Client: The target is the Co-chaperone DjlA N-terminal domain-containing protein from Alphaproteobacteria.

Target sequence: MIGEAANELTDAAGRAVGKYKRHKFRKKVEDSPLQAVDDPAAAAVIMMYAAAQDAGPVTAQVEEAIRREVATTMGIREPTEVMVFAKWVAGHVADANSVSMRYAKLWAQKLNLQERRDFHGMVQRVMEESGTYGESQTYLLARLAERLALTSEDRWPA

Starting minibinder: SNENVLLLIVSALGELPLEDIPIVARKLFKYLGIDDDDAKDIIDELEETEDSEEVVAVFEEFEDVFEEAMEGHSPYGIMHFLFRQIAEAEDDN

Predicted starting complex, target first:
């Protein structure tokens, strides 16, 4: 009787600990697409997709513009893998501003000035290709420049 | 990091119907080169799951196996392969 009661309490405690561990890991999984990205290049491609999505549908033409930026401006030899990944992550974001806020520290810590200039220019060109370019897009680019610590002299030359 | 990649794998697999997860995971394990004995153990547990929370728990239980297996692979290559397998599973339905 006493041994049976002790076994029941031990079993209940084990079940409680297991349930707690699964809850914490599950919460990390539910947040993981954005939180798991720690590569500034992948974050930049996510930003390009998010900016394009804010402006309208991501058409084949827009995706080709993103591919050009990844392949040429970023110098990534095999763009397809990072683009497929970034598009998937961008499908889980609310808007491009939230992506910019999420990764601002990562970019500021890992990118030098020229890389930040190049990145800002990439986002601008992708948004221009997307077709719907209004005051919200202008604001987004200004906020991105601030988050990248770019001055007006650091942006695109005339 | 490998822990971040594992979270991404589990997130992507969680978009599948529960019955499809072991099918796609088996292909992923072959791609990663996971030992056949470990792969069998993981698949056996995945086939016994009844919800997404249990699936997450299986991947957490075997975290060390995945972290070791992923060391030789590009994170983006892993995710690209996984997305192709997910797309193939959806087309077969």
């Amino acid at each position: 009787m006493i041994g049976e009661a002790a076994n029941e309490l031990t079993d209940a405690a084990g079940r409680a600990v297991g349930k707690y561990k699964r809850h914490k890991f599950r919460k990390k999984v539910e947040d993981s697409p954005l939180q798991a990205v720690d590569d500034p290049a992948a974050a930049a491609v996510i930003m390009m997709y998010a900016a394009a999505q804010d402006a309208g549908p991501v058409t084949a033409q827009v995706e080709e513009a993103i591919r050009r930026e990844v392949a040429t401006t970023m110098g990534i030899r095999e763009p397809t893998e990072v683009m497929v990944f970034a598009k998937w992550v961008a499908g889980h974001v609310a808007d491009a501003n939230s992506v910019s806020m999420r990764y601002a520290k990562l970019w500021a810590q890992k990118l030098n000035l020229q890389e930040r200039r190049d990145f800002h220019g990439m986002v601008q060109r992708v948004m221009e290709e997307s077709g719907t370019y209004g005051e919200s897009q202008t604001y987004l680019l200004a906020r991105l420049a601030e988050r990248l610590a770019l001055t007006s002299e650091d942006r695109w030359p005339a | 990091s490998n822990e971040n990649v594992l979270l991404l794998i589990v997130s992507a697999l969680g978009e599948l119907p529960l019955e499809d997860i072991p099918i796609v995971a088996r292909k992923l394990f072959k791609y990663l080169g996971i030992d056949d004995d470990d792969a069998k153990d993981i698949i056996d547990e995945l086939e016994e799951t009844e919800d997404s929370e249990e699936v997450v728990a299986v991947f957490e239980e075997f975290e060390d196996v995945f972290e070791e297996a992923m060391e030789g692979h590009s994170p983006y290559g892993i995710m690209h392969f996984l997305f192709r397998q997910i797309a193939e599973a959806e087309d077969d339905n």

Consultant: Every structure and binding outcome here comes from computation, not experiment.

Client: How does N4Y, in the binder's first helix, fare?

Consultant: It ranks lower than the starting design, which stays as the parent, the best design so far. A small amide becomes a bulky aromatic ring, but neither design has a reliable placement on the target, so contacts cannot explain the drop.

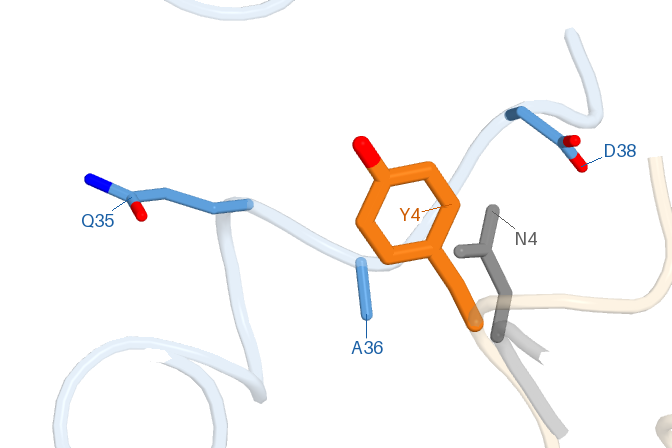
N4Y with target Q35, A36 and D38, showing the old side chain in gray, the new in orange and target residues in blue. In every panel, a dashed line is a polar contact in that particular model; some don't hold up in repeat predictions, and the text doesn't count them.

Client: What about A12V, in the same helix?

Consultant: This mutant is inferior by the score. Branched valine suits helices less well than alanine, which may matter, though the binding geometry remains uncertain.

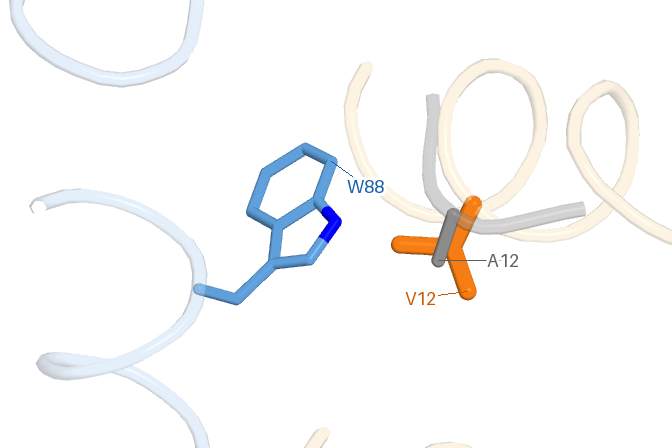
A12V with target W88.

Client: And V56L, in helix 4?

Consultant: It ranks about level with the parent and is not kept. Leucine lengthens an already hydrophobic side chain without settling where the binder sits.

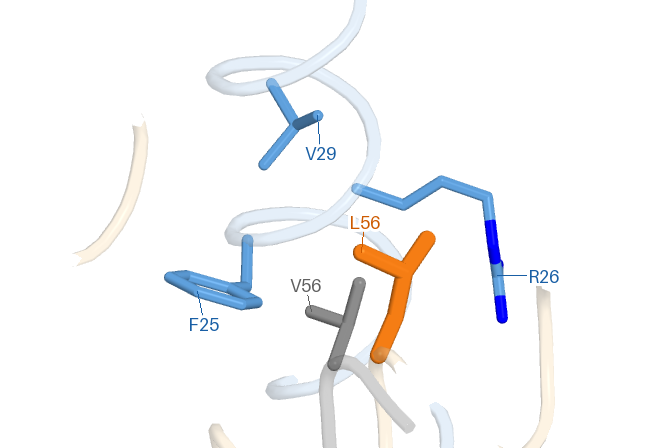
V56L with target F25, R26 and V29.

Client: What does Y76N do in helix 5?

Consultant: The mutant ranks lower. Losing the aromatic surface could be the cost, but there is no dependable model of either complex to confirm that.

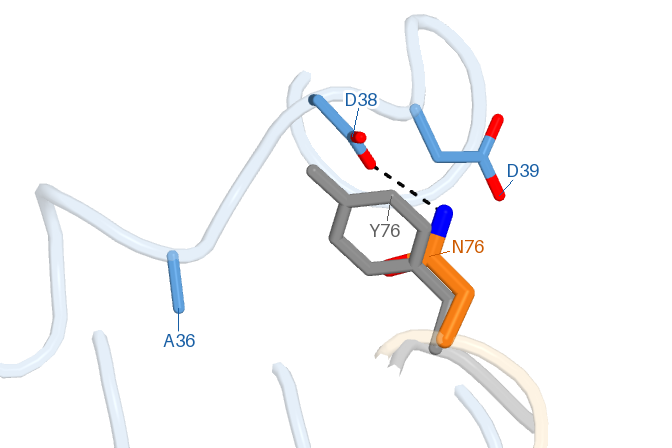
Y76N with target A36, D38 and D39, the old binder overlaid on the new pose.

Client: How about F83N, also in helix 5?

Consultant: By the score, it is inferior. A large hydrophobic ring gives way to a short polar group; with the docking unresolved, no particular contact can be blamed.

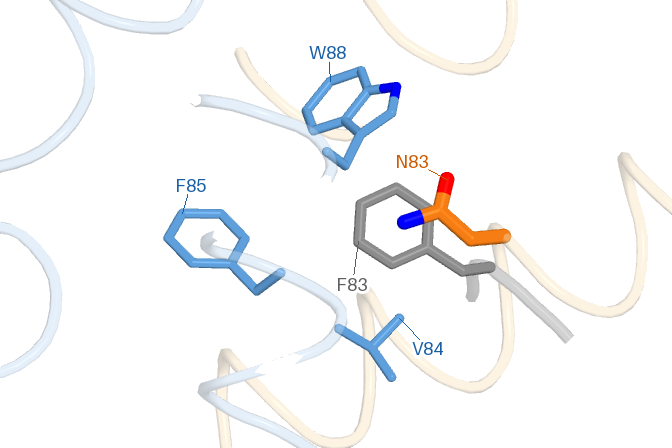
F83N with target V84, F85 and W88.

Client: What happens with Y76F?

Consultant: The ranking is essentially unchanged, so the parent stays. F76 does rest against target V82, whereas the parent has no trustworthy contacts. Taken with Y76N, this suggests the ring matters more than the hydroxyl at this stage.

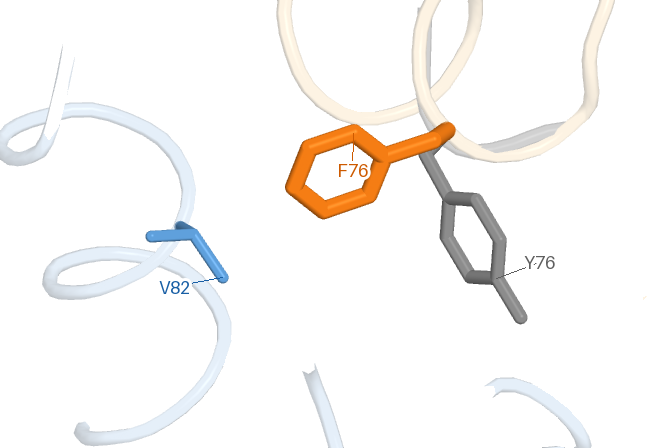
Y76F with target V82, the old binder overlaid on the new pose.

Client: And E15F, back in helix 1?

Consultant: That ranks lower. It trades a negative charge for a hydrophobic ring, but both placements are too uncertain to show why that hurts.

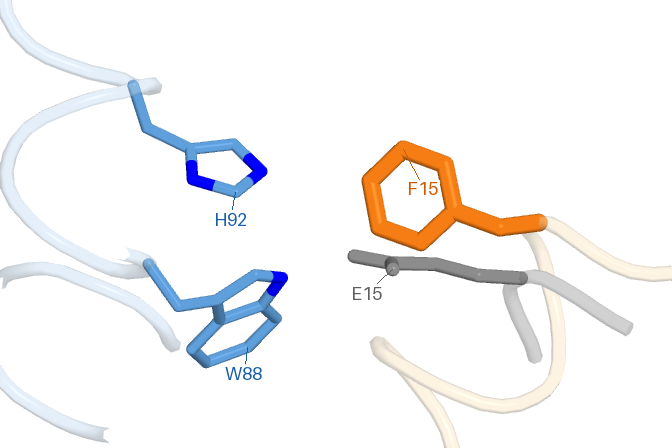
E15F with target W88 and H92.

Client: How does L8M, in that helix, compare?

Consultant: It is inferior to the parent by the score. Methionine is hydrophobic like leucine but unbranched and more flexible. No credible interface emerges to explain the result.

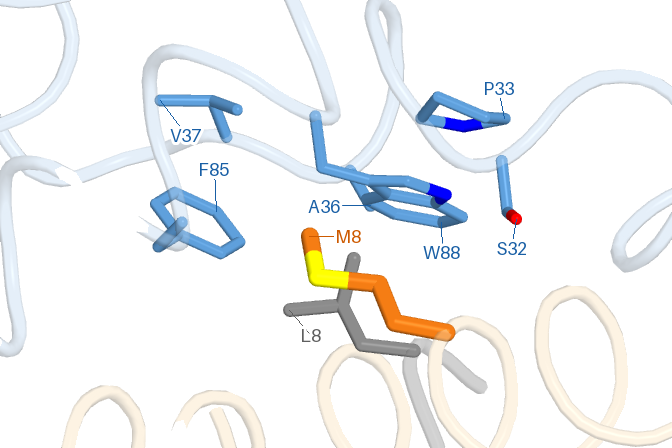
L8M with target P33, A36, V37, F85 and W88.

Client: What about V56I?

Consultant: It roughly ties with the parent, and valine stays. Unlike the parent, this mutant has a defined placement, with I56 against target F25, R26 and V29. Still, neither larger aliphatic residue shows an advantage here.

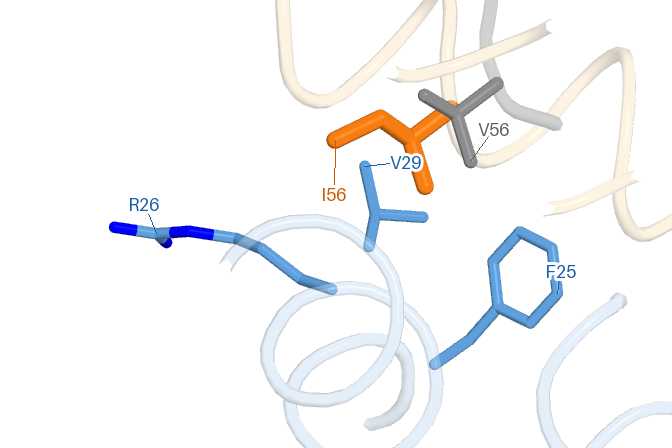
V56I with target F25, R26 and V29.

Client: What does S11Y do in helix 1?

Consultant: This mutant ranks higher and becomes the parent. With serine, the binder's position is unresolved. Y11 lies against target V29, D31, S32, P33 and W88, and hydrogen-bonds to the backbone of K28, V29, D31 and S32. Tyrosine probably suits this spot, where a target helix runs into a loop, because its ring covers nonpolar surface while carrying a hydroxyl much farther than serine can.

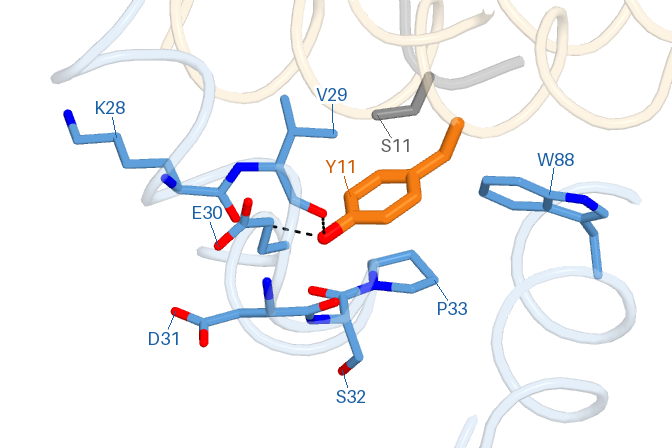
S11Y with target K28 through P33 and W88.

Client: On that parent, how does N4Q fare?

Consultant: It ranks far lower. In the parent, N4 touches target A36 and hydrogen-bonds to D38; with glutamine, the binder no longer has a reliable placement. Since the amide is retained, the extra methylene may push it out of position.

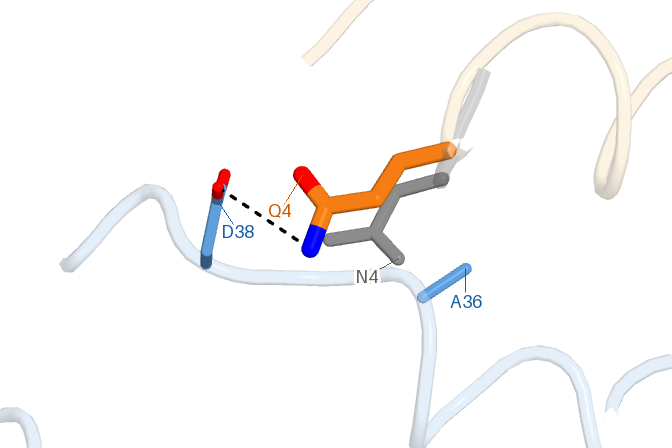
N4Q with target A36 and D38.

Client: And L7V, a turn along helix 1?

Consultant: By the score it is far superior, and it joins S11Y in the parent. L7 contacts target F25, K28 and V29; V7 keeps those and adds A36. Elsewhere, binder Y11 gains target H92, and binder F83 gains target F85. Y11 also gives up its packing against target V29 and its hydrogen bonds to the K28 and V29 backbone. The shorter side chain may let the whole helix settle differently, so the benefit need not be local.

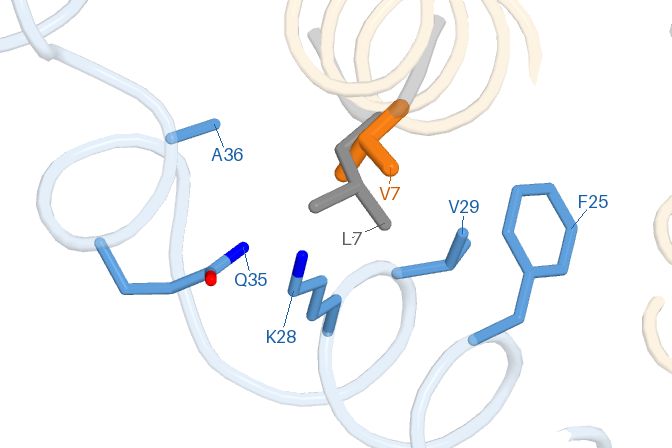
L7V with target F25, K28, V29 and A36.

Client: What about E45K, in helix 3?

Consultant: The rank hardly moves, and the mutation is not kept. Neither residue makes lasting contact with the target, which may be why the charge reversal is tolerated. Binder Y76 loses its packing against target D39 at no evident cost.

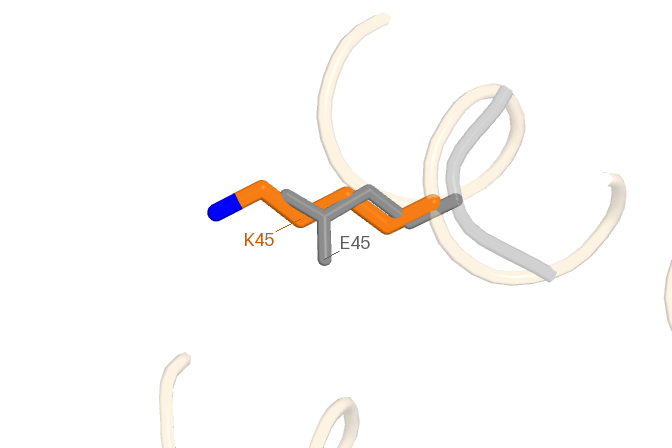
E45K, with no target residue near enough to draw.

Client: How does L8F do?

Consultant: It is superior by the score and is carried forward. L8 sits against target P33, A36, F85 and W88, and F8 also reaches V37. Binder N4 gains a hydrogen bond to the target's A36 backbone and binder E60 a salt bridge with target R26, while binder F83 loses target F85. A broad, rigid ring plausibly fills this hydrophobic patch better. That would fit flexible methionine ranking lower, although on an earlier parent.

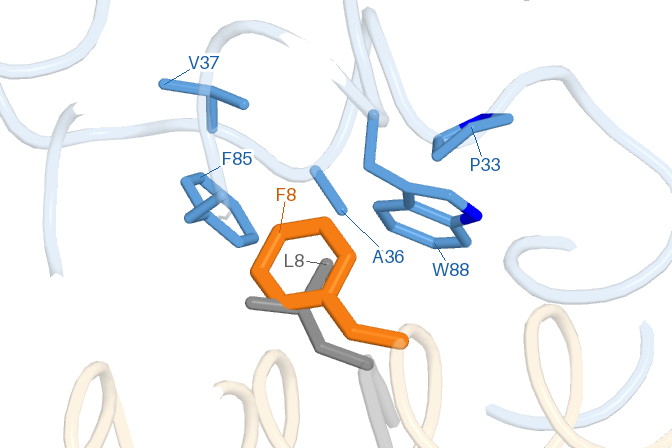
L8F with target P33, A36, V37, F85 and W88.

Client: And F83H?

Consultant: The mutant ranks lower. F83 leans on target V84 and W88, whereas histidine retains only W88. As asparagine also ranks lower here, this patch appears to prefer a large nonpolar partner.

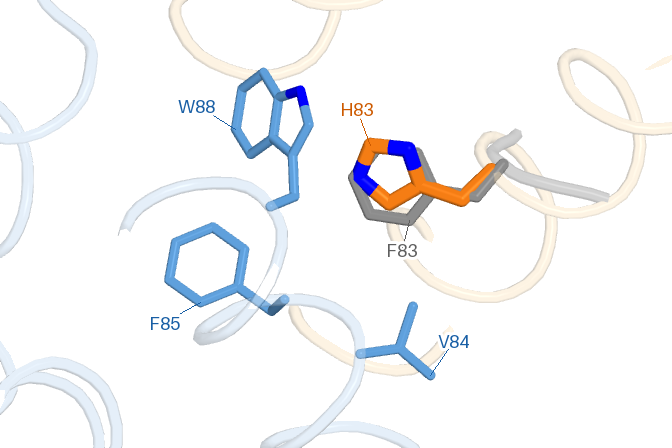
F83H with target V84, F85 and W88.

Client: What comes of E53D, in helix 4?

Consultant: It is about even with the parent, which stays. E53 only grazes target R26, and the shorter aspartate has no persistent contact, so there is probably little to lose.

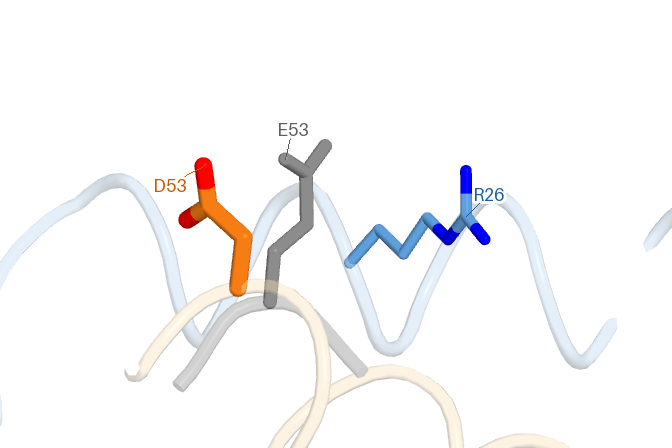
E53D with target R26.

Client: Which design is best overall?

Consultant: The one carrying L7V, L8F and S11Y. It ranks far higher than the start, and its interface is predicted with confidence.

Final sequence: SNENVLVFIVYALGELPLEDIPIVARKLFKYLGIDDDDAKDIIDELEETEDSEEVVAVFEEFEDVFEEAMEGHSPYGIMHFLFRQIAEAEDDN

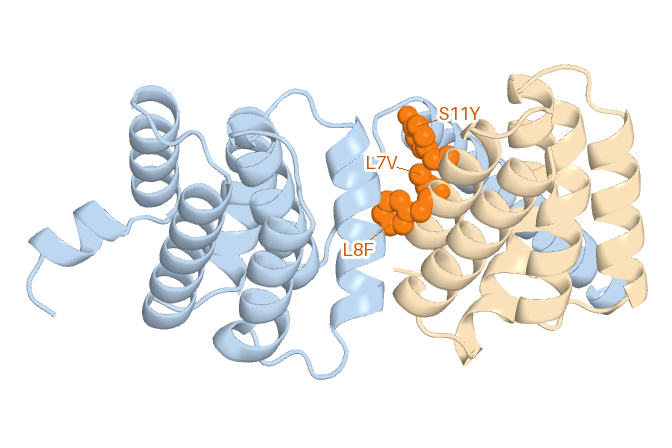
The final complex, with the target pale blue, the binder pale orange and the side chains of L7V, L8F and S11Y as orange spheres.

Client: So what does this target want from a binder?

Consultant: The predictions favor a first helix with a nonpolar face of carefully matched sizes. That means compact valine at binder position 7 against target F25, K28, V29 and A36, and phenylalanine at 8 against P33, A36, V37, F85 and W88. At 11, they favor tyrosine, which meets target P33 and W88 and hydrogen-bonds to the D31 backbone.

Polar contacts flank that face in the final model. The short amide of binder N4 hydrogen-bonds to target K28, D38 and the A36 backbone, and binder E15 to target W88 and H92. Binder E3 and E60 form salt bridges with target K28 and R26 respectively, though neither is tested by mutation.

Other helices extend the hydrophobic contact. Binder V56 covers target F25 and V29, and binder F83 covers target V84 and W88. Position 76 seems to want an aromatic ring, which lies against target A42, E81, V82 and F85.

Client: And what should a binder avoid?

Consultant: The predictions disfavor longer side chains at 4, smaller polar ones at 76 and 83, methionine at 8, valine at 12 and phenylalanine at 15, though much of that evidence comes from designs with uncertain placement. Conservative swaps at 53 and 56 and charge reversal at 45 make little difference. The predicted gains come from fitting side-chain size and shape at 7, 8 and 11.